Stepwise replacements in a two-helix minibinder against the chemotaxis protein CheW

The most distinctive residue of this site is a glutamate, exposed on a strand beside a second glutamate, in a surface that is otherwise largely hydrophobic. It belongs to the target, CheW from Betaproteobacteria, an adaptor protein of bacterial chemotaxis. The binder is a minibinder of 76 residues whose two helices both lie on this surface.

Target sequence: MTANTIEQASLHEYLAYSLGEEGFAVDILKVREIRGYEPPTRIAGAPAHIRGVIDLRGTIVPIVDMRIHAGFANPKLDDSTVVIILDLGQRMVGMVVDGVSDVMRIGAKDIRPVPEMNGFDADYLTGLATHDGAMLMVVDVAALFRTMAGTAAVAEAA
Starting design: SLLNMSDEEWEEMVEELKEEMQEIKEEMAEIIEELADEPEDDEEEEELMRELRKKLLRLMYVRNLYRQAERKLNRQ

Modelled complex:
Amino acid sequence: MTANTIEQASLHEYLAYSLGEEGFAVDILKVREIRGYEPPTRIAGAPAHIRGVIDLRGTIVPIVDMRIHAGFANPKLDDSTVVIILDLGQRMVGMVVDGVSDVMRIGAKDIRPVPEMNGFDADYLTGLATHDGAMLMVVDVAALFRTMAGTAAVAEAA
Amino acid sequence: SLLNMSDEEWEEMVEELKEEMQEIKEEMAEIIEELADEPEDDEEEEELMRELRKKLLRLMYVRNLYRQAERKLNRQ
């Protein structure tokens, strides 16, 4: 009972990250570590949003640039650029984002369902919330990377 | 036409779209906070959700235009 109770209590904690001026939140339990961006090993033929792979203690982890995936024109690499290493259970993925801000608690009542958008594809967005008056989009990263082109193939090729 | 806009015209469009996105996001944050304060009844909650949906759709449309305009500005 105690392990499940502790795990359920922490399901309300999120890591906030940014892509440009847009804010997102990911379940902190999916986050394995956060590190500054360093160029990964490039993989020939990979889609543009796949920066490459790293070897994380024997595990090959694809590094996905979320700014490129989201269609930003000129993603910057500076001191705020970070890689969020995600543990998705059967595999790990690193996502490159413009910055992270904080770990925050967001109550279930403060996360609103994403309204239906008539075929506008965002099934990986699971909620809308606010923090300090600014909107955050809550992301199911397992769902996001399950459907994203190239991440499984690049991990297998490496 | 949009294909022959000057760098200044593209830059102005990018800034206008950026401002519109910010306004929409602020309005959405207000609606989300009103929903968190528990509306009086189901009809009020449904109205707020419909308004939120409308703004989310507008935000996604404006965001796509912003990204297209930004790409054209950076290619010039």

The glutamate is Glu22 of the target, and its neighbor is Glu21. In the starting model, Arg63 and Arg67 on helix 2 of the binder both form salt bridges with Glu22. Helix 1 places Met28, Ile32 and Leu35 over a patch that includes the target's Arg112, Leu128 and Met135. Helix 2 covers Pro115, Met117 and Phe120 of the target, and its far end reaches the loop from Ala70 to Ala73.

The structures described here are computed, and so are the outcomes: each step is judged by a predicted interface, not by a measured affinity. Whether any of these designs binds in reality is unknown. Each step is compared with the best design so far.

1. The first step is Lys25→Arg, on helix 1. Lys25 hydrogen-bonds to the backbone of the target's Glu21 and rests against Met135. The effect of the replacement on binding is predicted to be favorable, and Arg25 is carried forward. The new side chain keeps its place on Met135 and forms a salt bridge with Glu21. The likely reason is that arginine keeps the positive charge and now pairs it directly with the acidic side chain.

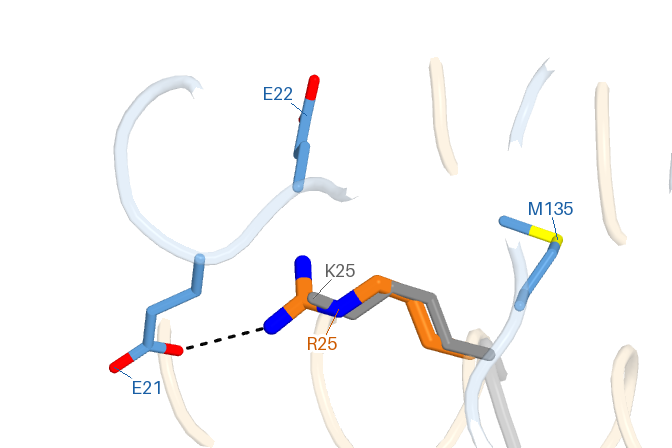
Close-up of Lys25→Arg, with the old side chain in gray, the new one in orange, and the target's Glu21, Glu22 and Met135 in blue. In every panel, a dashed line is a polar contact in that particular model; some don't hold up in repeat predictions, and the text doesn't count them.

2. The second step combines Leu35→Tyr on helix 1 with Glu70→Pro on helix 2. Leu35 lies against the target's Arg112, and Glu70 against Ala73. Under this pair, affinity for the target is predicted to go down, so neither replacement is kept. Tyr35 stays on Arg112 and adds a hydrogen bond from its own backbone, while Pro70 all but loses Ala73. Proline tends to disrupt helices, which may contribute, but the two effects cannot be separated here.

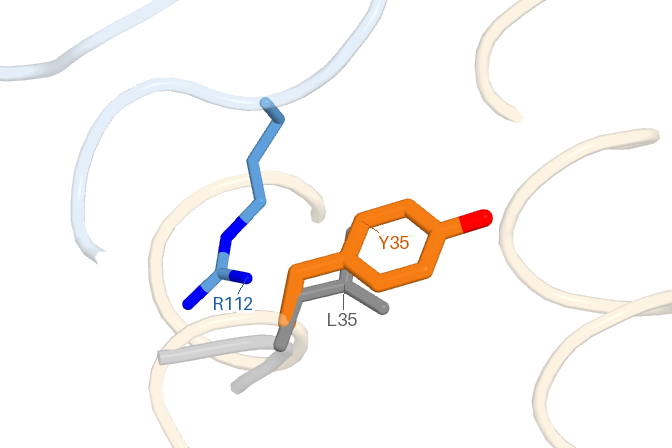
Close-up of Leu35→Tyr, with the target's Arg112.

3. Here Ile32→Leu on helix 1 is paired with Tyr66→Trp on helix 2. Ile32 sits among the target's Leu128, Ala129, Thr130 and Met135, whereas Tyr66 has no lasting contact with the target. Once both are introduced, the binder becomes, by prediction, a tighter binder, and both are carried forward. Leu32 gives up Ala129 but gains Arg112. Trp66 now lies over Ala70, Gly71 and Phe72, probably because its larger aromatic surface reaches the loop. The pair shares the credit.

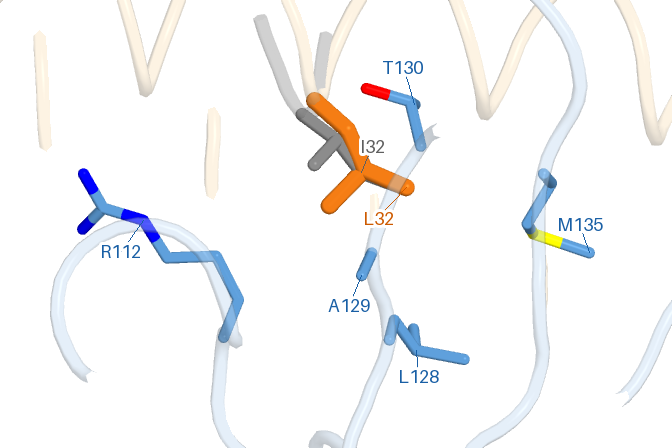
Close-up of Ile32→Leu, with the target's Arg112, Leu128, Ala129, Thr130 and Met135.

4. Two helix 2 positions change together in Leu56→Tyr + Trp66→Tyr. Leu56 rests on the target's Pro115 and Met117, and Trp66 covers Ala70, Gly71 and Phe72. The effect of the pair on binding is predicted to be detrimental, and the best design so far stands. Tyr56 keeps both its contacts and adds Val114, but Tyr66 loses its hold on the loop. That loss is a plausible cause, since tyrosine is smaller than tryptophan, though the step does not isolate it.

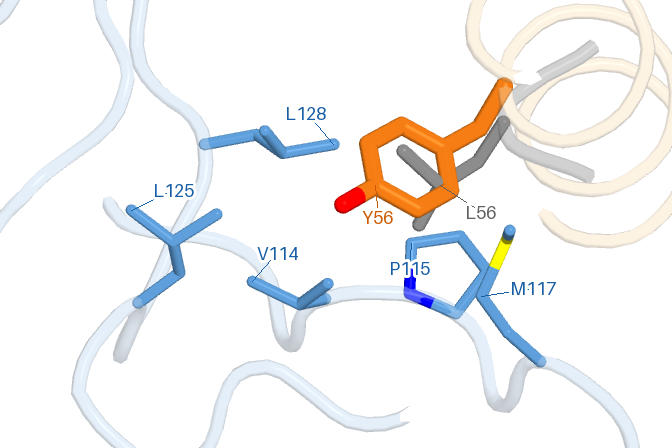
Close-up of Leu56→Tyr, with the target's Val114, Pro115, Met117, Leu125 and Leu128.

5. Leu59→Tyr, on helix 2, is tried alone. Leu59 only grazes the target's Met135. Under this replacement, predicted affinity for the target goes up, and Tyr59 joins the best design so far. The new side chain hydrogen-bonds to Glu22, and nearby Met60 gains contact with Met117. The inferred reason is polarity: tyrosine carries a hydroxyl that can pair with a charged carboxylate, and leucine has nothing comparable.

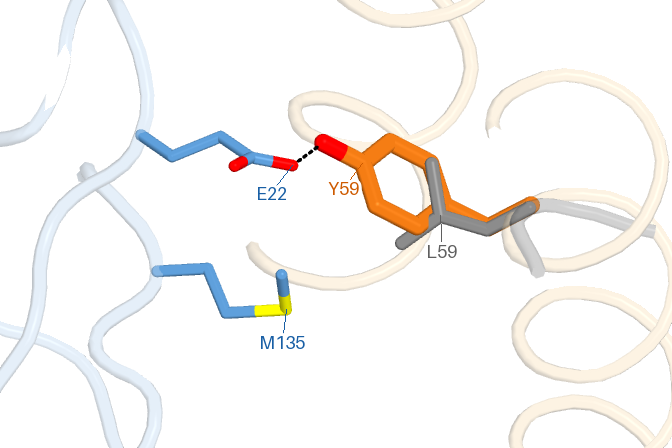
Close-up of Leu59→Tyr, with the target's Glu22 and Met135.

6. The next replacement is Glu70→Tyr, towards the end of helix 2. Glu70 lies at the margin of the target's Gly71, Phe72 and Ala73, with only slight contact. Once tyrosine is introduced, the binder becomes a much weaker binder in the prediction, and Glu70 is retained. Tyr70 does settle on Phe72, but Trp66 and Arg67 both lose Gly71, and Arg63 loses its hydrogen bond to the backbone of Ala70. The bulky ring may crowd its neighbors out of place.

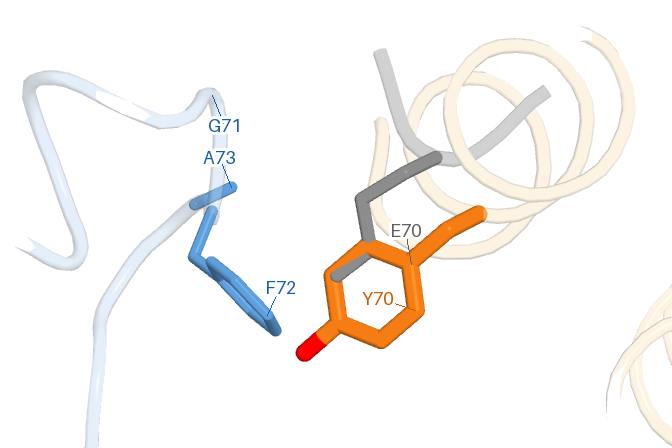
Close-up of Glu70→Tyr, with the target's Gly71, Phe72 and Ala73.

7. Asp42→Gly falls near the start of helix 2, where Asp42 makes no lasting contact with the target. The effect of the replacement on binding is predicted to be neutral, and the best design so far keeps Asp42. Gly42 is equally remote from the target, so a small change in predicted binding is what one would expect.

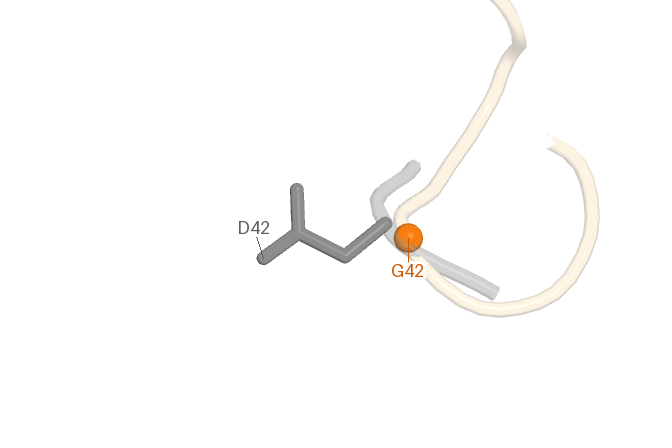
Close-up of Asp42→Gly, with no target residue close enough to be drawn.

8. Position 25 on helix 1 is revisited with Arg25→Ala. Arg25 lies against the target's Glu21, Glu22 and Met135 and holds its salt bridge with Glu21. Under this replacement, affinity for the target is predicted to go down sharply, and Arg25 stays. The modelled binder shifts on the surface, leaving Ala25 with no more than a slight touch on the target's Ile34. Leu32 loses Met135, and Met60 loses Met117. Alanine has neither the charge nor the length to hold Glu21, which probably accounts for much of the loss.

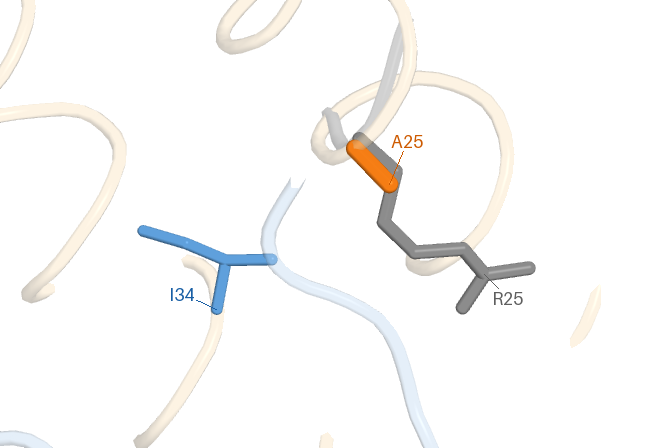
Close-up of Arg25→Ala, with the old binder laid onto the new pose and the target's Ile34 drawn.

9. Glu38→Asn changes the loop between the helices. Glu38 comes only marginally near the target's Lys109. Once asparagine is introduced, the binder becomes neither a tighter nor a weaker binder by prediction, and Glu38 is kept. Asn38 has no lasting contact at all. The opposite charges of Glu38 and Lys109 seem to be too loosely engaged for their loss to matter.

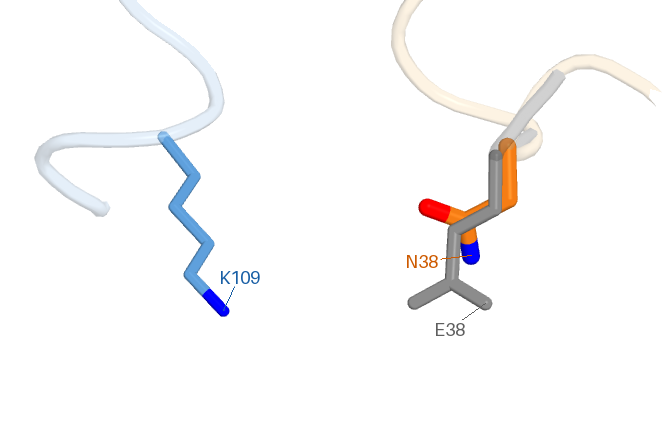
Close-up of Glu38→Asn, with the target's Lys109.

10. This step joins Ala29→Leu on helix 1 with Leu56→Phe on helix 2. Ala29 touches the target's Ala134, and Leu56 rests on Pro115 and Met117. The effect of the pair on binding is predicted to be favorable, and both replacements are carried forward. Leu29 extends over Thr130, Gly133 and Ala134, while Phe56 adds Val114 and Leu128 to its earlier partners. Some contacts are lost, including the hydrogen bond from Arg63 to the backbone of Ala70. Larger hydrophobic side chains probably bury more of this surface, but the gain belongs to the pair.

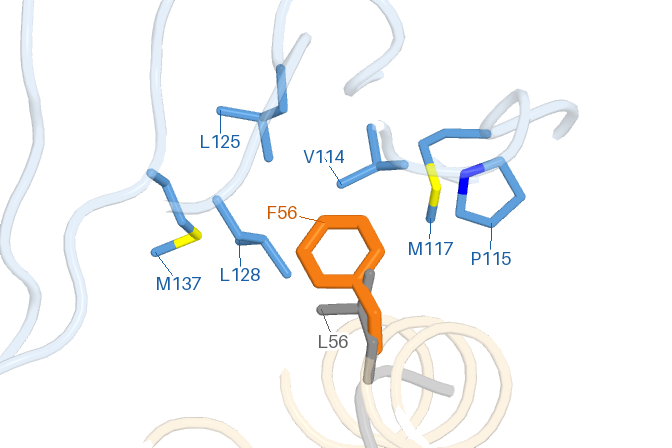
Close-up of Leu56→Phe, with the target's Val114, Pro115, Met117, Leu125, Leu128 and Met137.

11. Arg25→Tyr + Leu32→Ile alters two positions on helix 1. Arg25 holds the target's Glu21 and Met135, and Leu32 sits among Arg112, Leu128, Thr130 and Met135. Under this pair, predicted affinity for the target goes down steeply, and neither replacement is kept. The model no longer places the binder reliably, so no new contacts can be read from it. Losing the positive charge opposite Glu21 is a likely contributor, but the share due to Ile32 remains unknown.

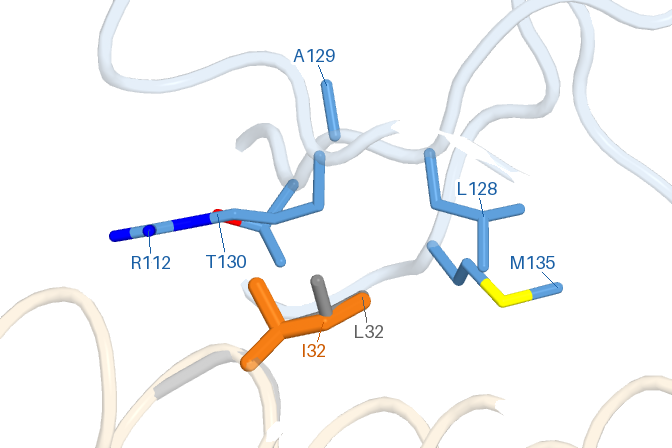
Close-up of Leu32→Ile, with the variant laid onto the earlier design's pose and the target's Arg112, Leu128, Ala129, Thr130 and Met135 drawn.

12. Arg25→His on helix 1 comes together with Tyr61→Trp on helix 2. Arg25 again has its salt bridge with the target's Glu21 and its contact with Met135, and Tyr61 lies against Phe120. Once both are introduced, the binder is predicted to become a much weaker binder, and the best design so far is unchanged. His25 keeps Met135 but loses Glu21, whereas Trp61 stays on Phe120. Trp66 also loses Ala70 and Gly71. Histidine is shorter than arginine and less reliably charged, a probable though not isolated cause.

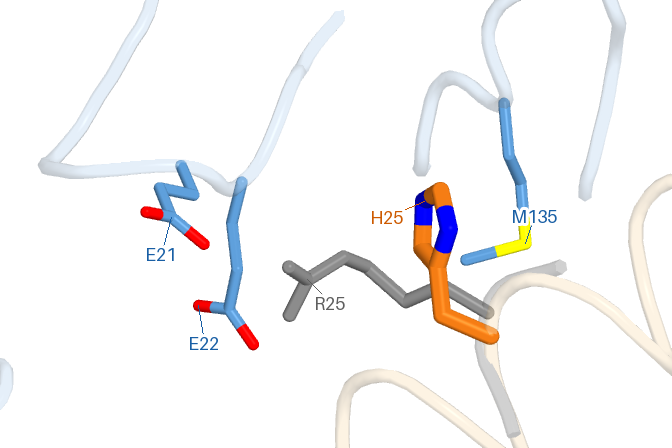
Close-up of Arg25→His, with the target's Glu21, Glu22 and Met135.

13. Leu57→Tyr, on helix 2, is a single replacement. Leu57 rests on the target's Pro115 and Met117. The effect on binding is predicted to be neutral, and Leu57 remains. Tyr57 keeps both contacts and adds a hydrogen bond to the backbone of Glu116. The contacts alone do not explain why this addition brings no predicted gain.

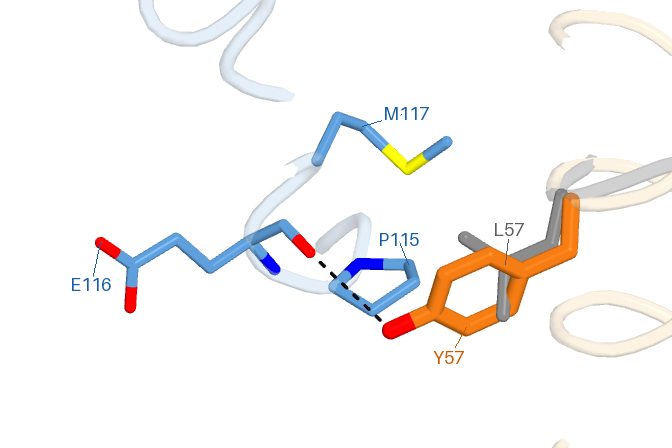
Close-up of Leu57→Tyr, with the target's Pro115, Glu116 and Met117.

14. Arg63→Glu + Asn74→Glu places two acidic residues on helix 2. Arg63 forms a salt bridge with the target's Glu22, and Asn74 lies against Ala73. Under this pair, affinity for the target is predicted to go down sharply, and both original residues are retained. Glu63 now faces Glu22 with like charge, Glu74 nearly loses Ala73, and Trp66 loses Ala70 and Gly71. Repulsion between the two glutamates is the likeliest reason, although Glu74 may contribute.

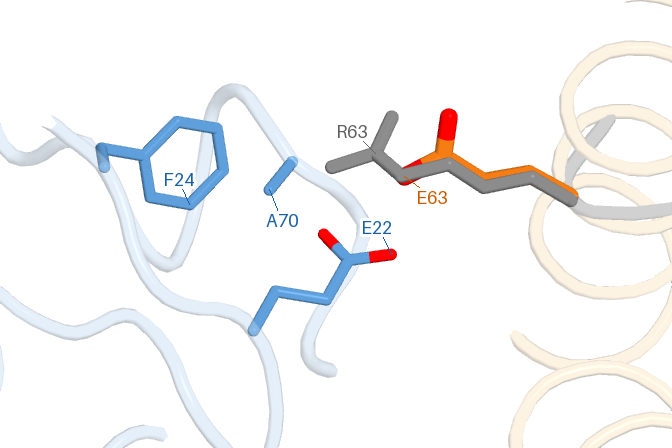
Close-up of Arg63→Glu, with the target's Glu22, Phe24 and Ala70.

15. Trp66→Ile tests position 66 of helix 2 by itself. Trp66 covers the target's Ala70, Gly71 and Phe72. Once isoleucine is introduced, the binder becomes a weaker binder in the prediction, and Trp66 stays. Ile66 has no lasting contact with the target, although Met21 on helix 1 gains Glu22. Isoleucine is much smaller than tryptophan and probably cannot reach the loop.

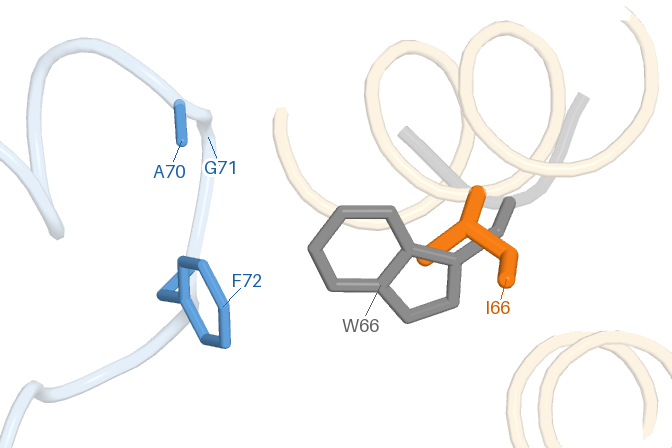
Close-up of Trp66→Ile, with the target's Ala70, Gly71 and Phe72.

16. Leu57→Lys + Glu70→Gln changes two positions on helix 2. Leu57 rests on the target's Pro115 and Met117, and Glu70 is in slight contact with Gly71, Phe72 and Ala73. The effect of the pair on binding is predicted to be neutral, and neither is adopted. Lys57 keeps both partners, probably through the hydrophobic part of its chain, and Gln70 sits more firmly on the loop. Arg67 gains a salt bridge with Asp121, but Met60 loses Phe120 and Trp66 loses Ala70, so gains and losses may offset each other.

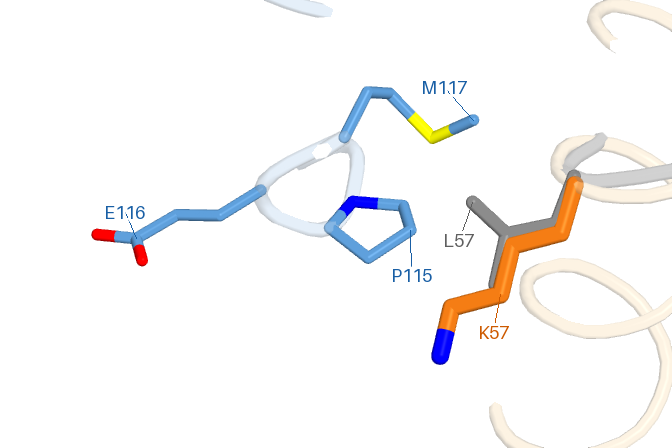
Close-up of Leu57→Lys, with the target's Pro115, Glu116 and Met117.

17. Asn64→Met lies on helix 2, where Asn64 has no lasting contact with the target. Under this replacement, affinity for the target is predicted to hold steady, and Asn64 is kept. Met64 makes no lasting contact either. Glu70 gains a hydrogen bond to the backbone of Ala73, yet the prediction does not improve, and the contacts do not show why.

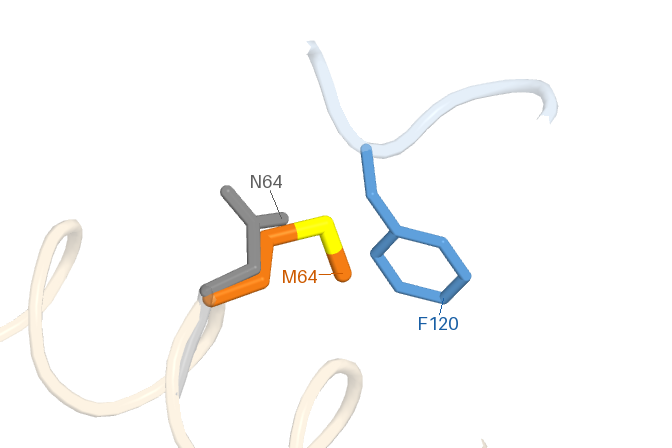
Close-up of Asn64→Met, with the target's Phe120.

18. Ala36→Ile falls near the end of helix 1, where Ala36 scarcely meets the target's Arg112. Once isoleucine is introduced, the binder is predicted to become neither a tighter nor a weaker binder, and Ala36 stays. Ile36 has only slight contact with Asp110 and Thr130, and Tyr59 loses Met137. The added hydrophobic bulk apparently finds little surface to cover.

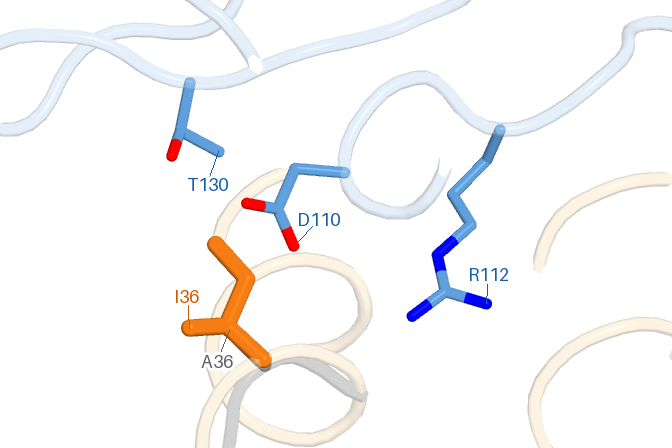
Close-up of Ala36→Ile, with the target's Asp110, Arg112 and Thr130.

19. Leu29→Ile returns to helix 1. Leu29 lies against the target's Thr130, Gly133 and Ala134. The effect of the replacement on binding is predicted to be neutral, and Leu29 is retained. Ile29 keeps Gly133 and Ala134 and exchanges Thr130 for Met135, while Tyr59 loses Met137. The two side chains are alike in size and hydrophobicity, which probably explains the small difference.

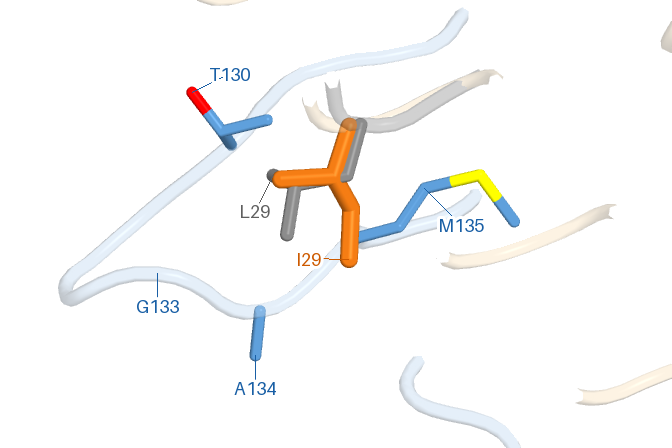
Close-up of Leu29→Ile, with the target's Thr130, Gly133, Ala134 and Met135.

The overall best is therefore the design reached at step 10. It carries Lys25→Arg, Ala29→Leu, Ile32→Leu, Leu56→Phe, Leu59→Tyr and Tyr66→Trp, and is predicted to bind far better than the starting design.

Final design: SLLNMSDEEWEEMVEELKEEMQEIREEMLEILEELADEPEDDEEEEELMRELRKKFLRYMYVRNLWRQAERKLNRQ

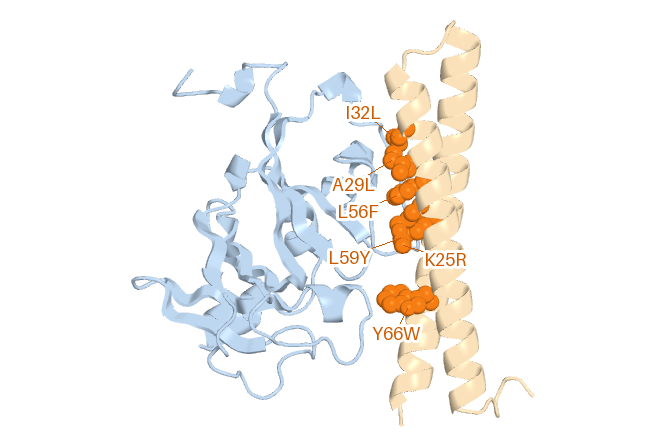
The whole final complex, with the target in pale blue, the binder in pale orange, and the side chains that differ from the start as orange spheres.

What the predictions favor on this target is a hydrophobic core framed by positive charge. At the acidic edge, position 25 calls for arginine: it improves on lysine, and alanine alone is far worse. Tyrosine and histidine fail there too, though each arrives with a second replacement. Arg63 is best left positive opposite Glu22, since the pair that reverses its charge is strongly unfavorable. Tyrosine at position 59 adds a polar partner for the same glutamate.

At the loop from Ala70 to Phe72, position 66 favors tryptophan. Isoleucine alone is worse, and tyrosine has no lasting contact there in the models. Nearby, position 70 should not carry a bulky aromatic residue. Proline there is also suspect, but was tried only alongside Tyr35, whereas glutamine is tolerated together with Lys57.

Over the hydrophobic center, the predictions favor leucine at position 29, with isoleucine equivalent, and phenylalanine at position 56, though Leu29 and Phe56 earned their gain jointly. Leucine at position 32 likewise shares its credit with Trp66. Position 57 is permissive as long as the side chain still covers Pro115 and Met117. Positions 36, 38, 42 and 64 have little or no contact with the target, and the replacements tried there change little. The predictions thus favor spending effort on the acidic edge, the loop and the hydrophobic center, and avoiding lost or reversed charge near Glu21 and Glu22.